Shaping a nanobody to the helical surface of an Hpt domain

How does a binder hold on to a helical surface where methionines and valines lie beside acids and small hydroxyl groups? It has to cover the greasy side chains without stranding the polar ones. Our target is an Hpt domain-containing protein from Succinimonas, possibly just one domain of it, and our binder is a nanobody. All structures and binding effects here are model predictions, so experiments might tell a different story.

The target sequence: MIIDMSILRAMVRDVGIEMFPGIRDVYVQEATETIERIQKALSSGDYQTLARDIHTQKSVLGTYGAAAALEQALSLDRKCKAGVAIGEMEAEIRQFIGTLLETRDAVSGLTAEDLKEF

The starting nanobody: QVQLVESGGGLVQAGGSLRLSCAASGRTSSISGMGWFRQAQGKEREFVATIFFVNGNTYYTNSVKGRFTISRDDATNTVYLQMNSLKPEDTAIYYCAAFRLRYDSDSYQFTAYYYWGQGTQVTVSS

Co-folded model of the target and the binder:
């Protein structure tokens, strides 16, 4: 499940459905920048920045109902806290990057009409 | 702690144009964007247009697309609504709004907090 639509519908109920296109577009922009930061940090060995970015993604992904990406972020964050070296998690991080890209593309395709079913 | 001052309303013939202004003052650093809502007599307040400050993107209700343009002067936190090709059904009190989006990491929720102006009357005669 890339997107849990029930979570998005709850968000627009709180903030107003007319706000969704703007909030969606801000998320898409921020996700693109975050993915680029994570890719750069991984390739340059900046593991402190990488761990911080993974940790902060949990709340953002939870807010947008990004269930698959959230599960991966939670797993990676737990391993970081348990002392697993980030460099040993490179394959899992690359999978996470792929899931983030898929999530961004899915959110980018949503309209306020897709959320009106209540 | 945000004050909104609206101006530019008035009476105009159908097909005419008006430009509304809204200046925000006070604690403006936390404002995520500004917009316009309108309320016709006997109707609920409805969304007209917004501009988000982080990316400059603009959004409009369908009935005004192509006729209305929202814009911003970044230096002054002033937004404008250029209203062209006005119709009698555009007659309403137009309210400026400023909104702050708060993200709560504990509840995983965005919430919007709105500040409202006093409104300016726009009347479009046939």

Numbering runs sequentially along each chain, without an antibody scheme. At the start, the binder's framework Phe47 meets target Glu18, its CDR2 lies along the helix from Met19 to Val26, and its CDR3 reaches from Met11 and Val15 across to Ser59, Thr63 and Tyr64. Every replacement is in the binder, and each trial is compared with the best design so far, the parent.

We begin in CDR3 with Ser105Thr + Phe110Arg + Tyr114Gln, which is predicted to be severely damaging. Phe110 sits among target Met11, Ile23, Thr63 and Tyr64, whereas arginine reaches only Ile7 and Met11, and the binder shifts. Thr105 meets target Lys58 and Gln114 hydrogen-bonds to the Val15 backbone. Putting a charge in a largely nonpolar patch is a plausible culprit, though it is not tested alone.

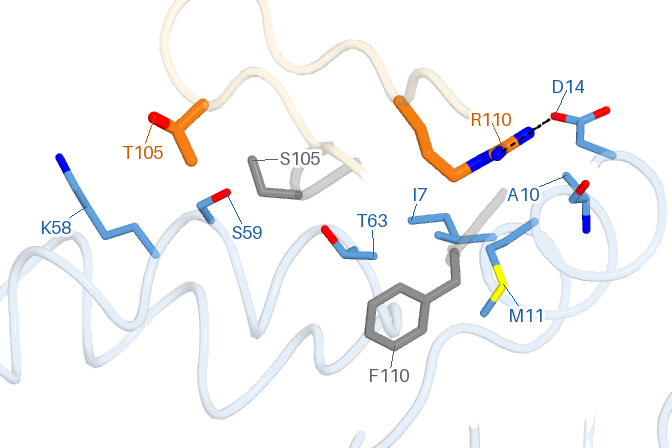
Phe110Arg and Ser105Thr near target Met11, Lys58 and Thr63, with old side chains gray, new ones orange and target residues blue. Here and below, any dashes link polar atoms that lie close in one sampled model; the description keeps to bonds found in a majority of the models.

With Ser105Asp + Ala112Leu, the modelled interface improves. Position 105 still only grazes target Ser59, and position 112 still rests against Val15, which the larger leucine may cover better. Binder Phe47 and Thr50 take over contact with target Met19 from Phe52, which gains Val26. The pair is carried forward.

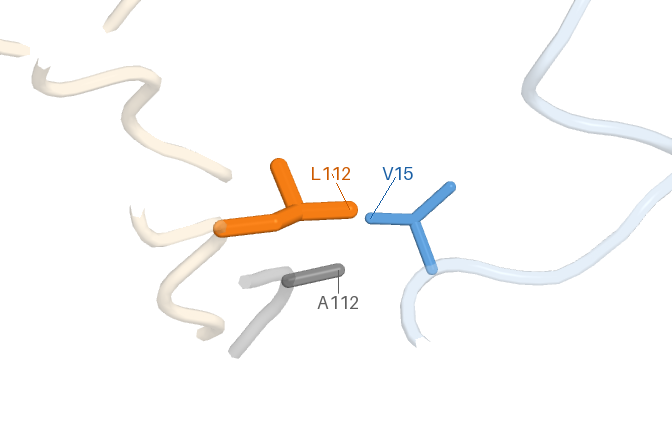
Ala112Leu beside target Val15.

Tyr59Trp + Tyr108Trp is expected to reduce affinity sharply. In the parent, CDR2's Tyr59 covers target Pro21 and Gly22 and hydrogen-bonds to Asp25, while CDR3's Tyr108 lies against Lys58 and Ser59. The variant cannot be placed reliably, perhaps because an indole is too bulky at one site or both.

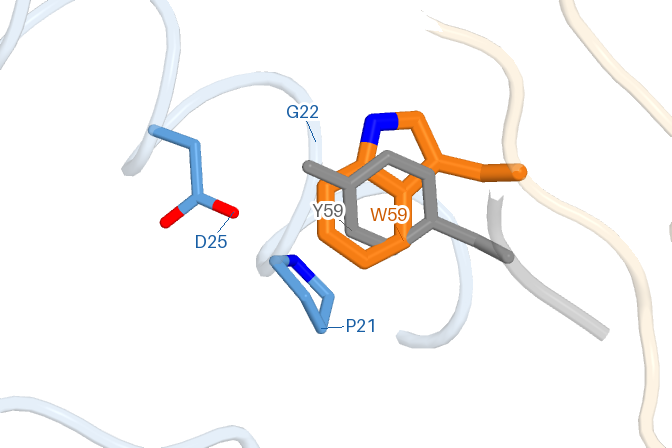
Tyr59Trp with target Pro21, Gly22 and Asp25.

Next comes Asn57Gln in CDR2, and predicted binding is much weaker. The asparagine only brushes target Asp25, yet one extra methylene leaves no dependable binding arrangement. So light a contact does not explain the loss.

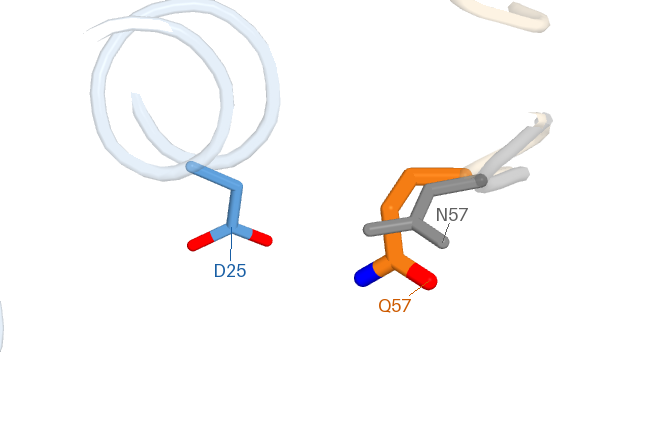
Asn57Gln near target Asp25, overlaid on the parent's pose.

The Tyr103Trp + Tyr108Asp variant is predicted to bind more weakly. In CDR3, tryptophan keeps target Ser59 and Val60 and trades Thr63 for Tyr64. Asp108 just skims Ser59, losing the tyrosine's contact with Lys58 and its backbone hydrogen bond to Thr63. Binder Leu101 also leaves target Ile23, suggesting a looser loop.

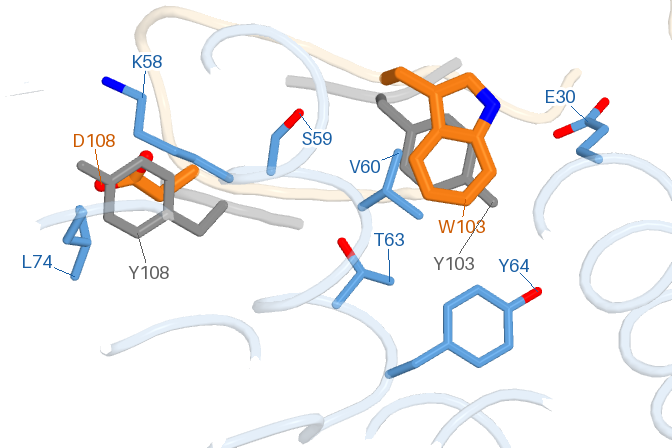
Tyr103Trp and Tyr108Asp around target Lys58, Ser59, Val60, Thr63 and Tyr64.

Under Tyr103Lys + Leu112Val + Tyr114Pro, the modelled interface deteriorates greatly. Val112 and Pro114 both touch target Val15, but the binder moves, and Lys103 finds no lasting partner where tyrosine covered Ser59, Val60 and Thr63. A flexible, charged chain may be a poor substitute for that ring, although the proline could also distort the loop.

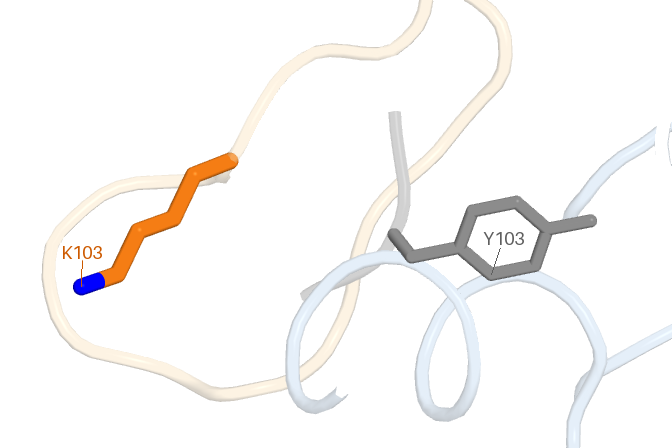
Tyr103Lys, with no target residue near enough to draw.

Leu101Phe + Tyr108Asn is predicted to be highly damaging. Phe101, in CDR3, keeps target Ile23 and adds Thr63, but its neighbor Phe110 loses Ile23, and Asn108 drops out of steady contact. Crowding at 101 and a missing ring at 108 could each contribute.

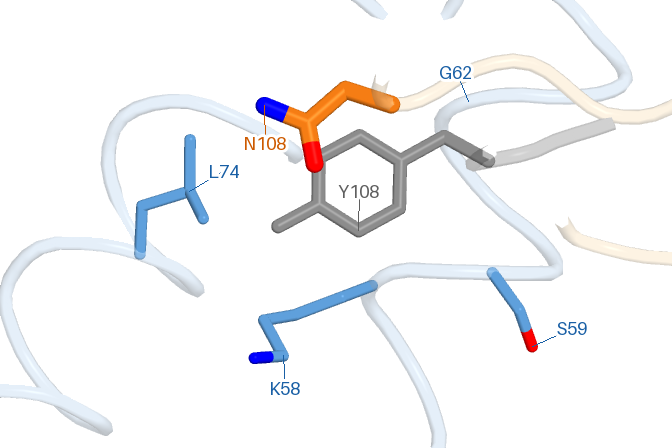
Tyr108Asn near target Lys58, Ser59 and Gly62.

Phe52Pro, in CDR2, is predicted to be tolerated, with essentially no change. Phenylalanine covers target Gly22, Ile23 and Val26, while proline meets Gly22 and Asp25. The binder repositions, bringing its framework Phe37 onto target Val15 and Met19 as CDR3 gives up some contacts. Gains and losses seem to cancel, and the parent stays.

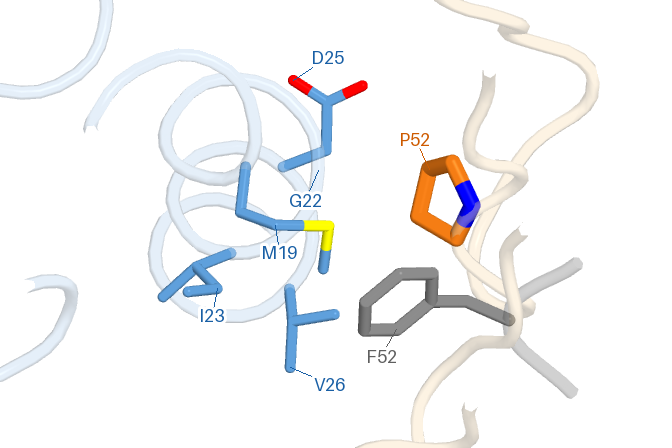
Phe52Pro among target Met19, Gly22, Ile23, Asp25 and Val26.

For Asn55Leu, also in CDR2, predicted binding is far weaker. The asparagine lies at the fringe of target Asp25, Val26 and Gln29, and with leucine the complex becomes uncertain. The contacts say little about why, though an amide may suit this partly polar rim or the loop's turn.

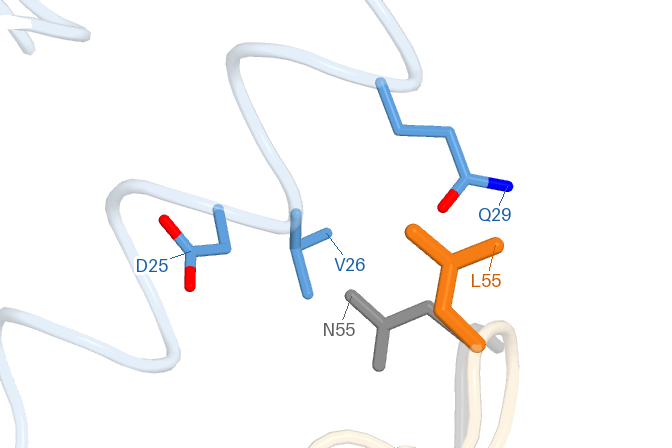
Asn55Leu near target Asp25, Val26 and Gln29, overlaid on the parent's pose.

Thr50Trp + Asn55Lys + Tyr108Asn is expected to reduce affinity greatly. The variant has no trustworthy placement to inspect. Tryptophan may overfill the space where CDR2's small Thr50 meets target Met19, but the other two positions have already featured in large losses.

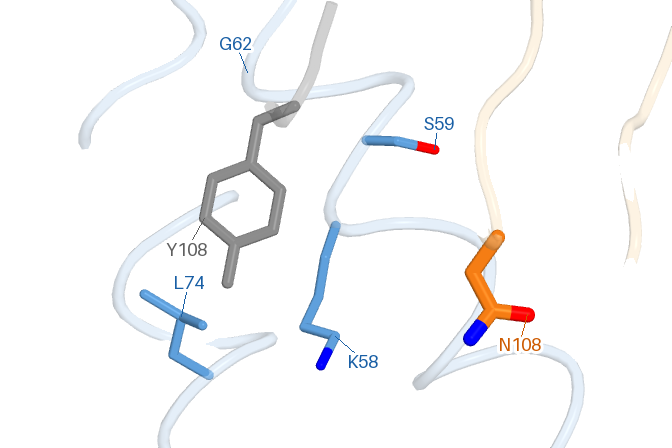
Tyr108Asn near target Lys58, Ser59 and Gly62, overlaid on the parent's pose.

Combining Phe52Tyr + Tyr108Asn gives a variant predicted to bind much more weakly. It adds a hydroxyl to the ring facing target Ile23 and Val26 and removes the ring lying on Lys58 and Ser59. Its position on the target is unresolved, so we cannot apportion the effect.

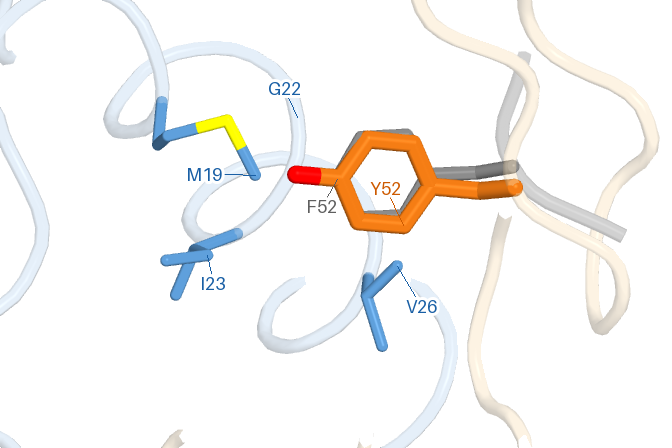
Phe52Tyr with target Met19, Gly22, Ile23 and Val26.

With Tyr59Phe + Tyr108Phe, the modelled interface deteriorates. Both rings keep their packing partners, but Phe59 cannot hydrogen-bond to target Asp25, and binder Asn57 takes up that role. The backbone bond from 108 to target Thr63 also disappears, an indirect effect since it never used the hydroxyl. Ring shape alone seems insufficient in at least one position.

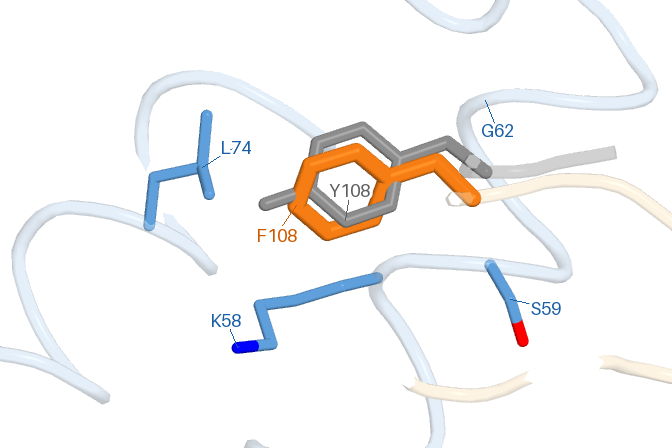
Tyr108Phe beside target Lys58, Ser59 and Gly62.

Phe99Ile + Asp105Asn + Tyr108Phe, all in CDR3, is predicted to be very damaging. It takes an aromatic ring off target Met19, neutralizes the acid near Ser59 and removes the hydroxyl at 108. Methionine often pairs well with aromatic rings, but without a credible complex that explanation remains a guess.

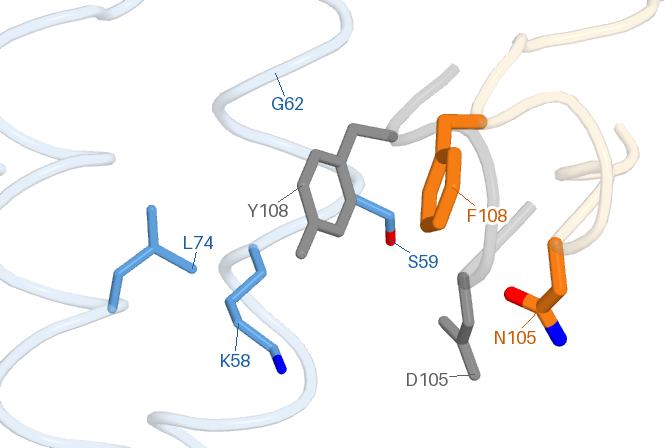
Tyr108Phe and Asp105Asn near target Lys58 and Ser59, overlaid on the parent's pose.

Predicted binding is much weaker for Phe52Tyr + Tyr108Asp. Tyr52 keeps target Gly22 and Val26 but loses Ile23, Asp108 makes no persistent contact, and binder Tyr103 slips off Val60. Asp108 accompanied a smaller loss earlier, so the hydroxyl at 52 may add a cost, though the comparison is imperfect.

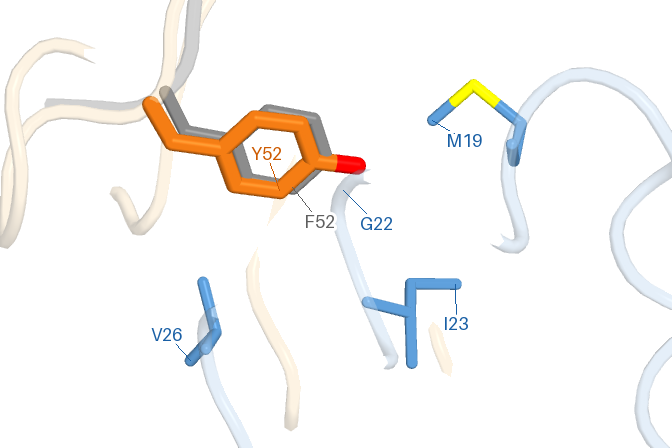
Phe52Tyr facing target Gly22, Ile23 and Val26.

Phe110Leu is expected to enhance affinity. Leucine retains target Met11, Val15 and Ile23 while giving up Thr63, including a backbone hydrogen bond. Binder Tyr103 now reaches target Tyr64, and Tyr108 exchanges Lys58 for Gly62 and Leu70. A smaller hydrophobic side chain probably lets these neighbors settle while keeping the patch covered, something arginine did not manage. This becomes the parent.

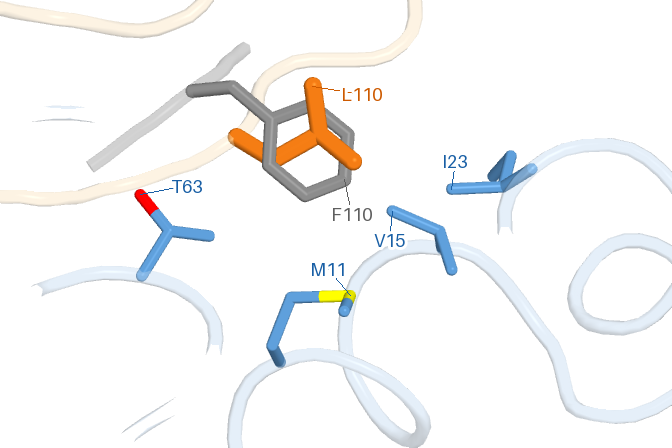
Phe110Leu among target Met11, Val15, Ile23 and Thr63.

Val54Ala + Gln109Arg + Tyr113Arg is predicted to be advantageous. In CDR2, Ala54 keeps target Val26 and adds a backbone hydrogen bond to Gln29, perhaps by sitting closer. In CDR3, Gln109 only skirted target Thr63, whereas Arg109 forms a salt bridge with Asp14. Position 113 has no stable contact before or after. The new polar links may explain the gain, but neither is isolated, and all three replacements are kept.

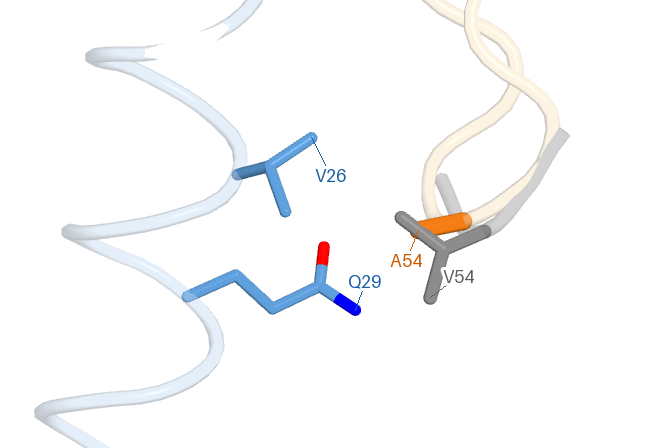
Val54Ala beside target Val26 and Gln29.

That design is the best overall, combining Val54Ala + Ser105Asp + Gln109Arg + Phe110Leu + Ala112Leu + Tyr113Arg. It is predicted to bind far more tightly than the start, with a confidently modelled interface.

The final sequence: QVQLVESGGGLVQAGGSLRLSCAASGRTSSISGMGWFRQAQGKEREFVATIFFANGNTYYTNSVKGRFTISRDDATNTVYLQMNSLKPEDTAIYYCAAFRLRYDDDSYRLTLRYYWGQGTQVTVSS

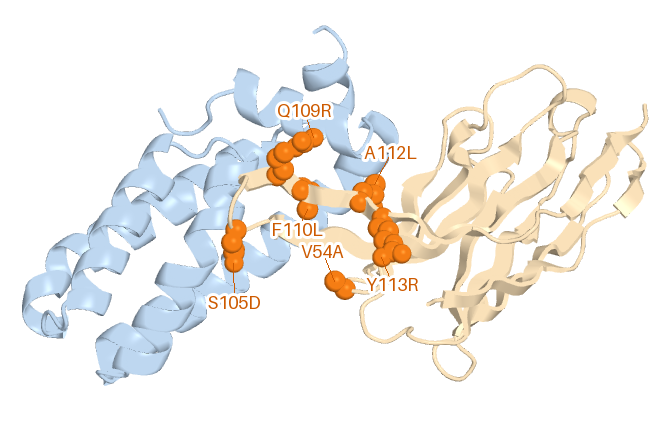
The final complex, with the target pale blue, the binder pale orange and side chains that differ from the start as orange spheres.

So what does this target want? The predictions favor nonpolar cover over its Met11, Val15, Met19 and Ile23, supplied by binder leucines at 101, 110 and 112 and phenylalanines at 47, 52 and 99. Leucine at 110 is the only gain shown in isolation, and the ring at 52 can give way to proline if the binder repositions. They also favor binder tyrosines at 59, toward target Asp25, and at 103 and 108, along the helix carrying Ser59 and Thr63. Every variant that changes Tyr108 fares worse, though none changes it alone.

Around that core, the favored design places Arg109 against target Asp14, Asp105 in a hydrogen bond with Ser59, and a small Ala54 near Gln29. The predictions argue for keeping binder Asn55 and Asn57 despite their light contacts. More tentatively, since these replacements come in combinations, they argue against tryptophan at 50, 59, 103 or 108, tyrosine at 52, and charged side chains at 103, 108 or 110.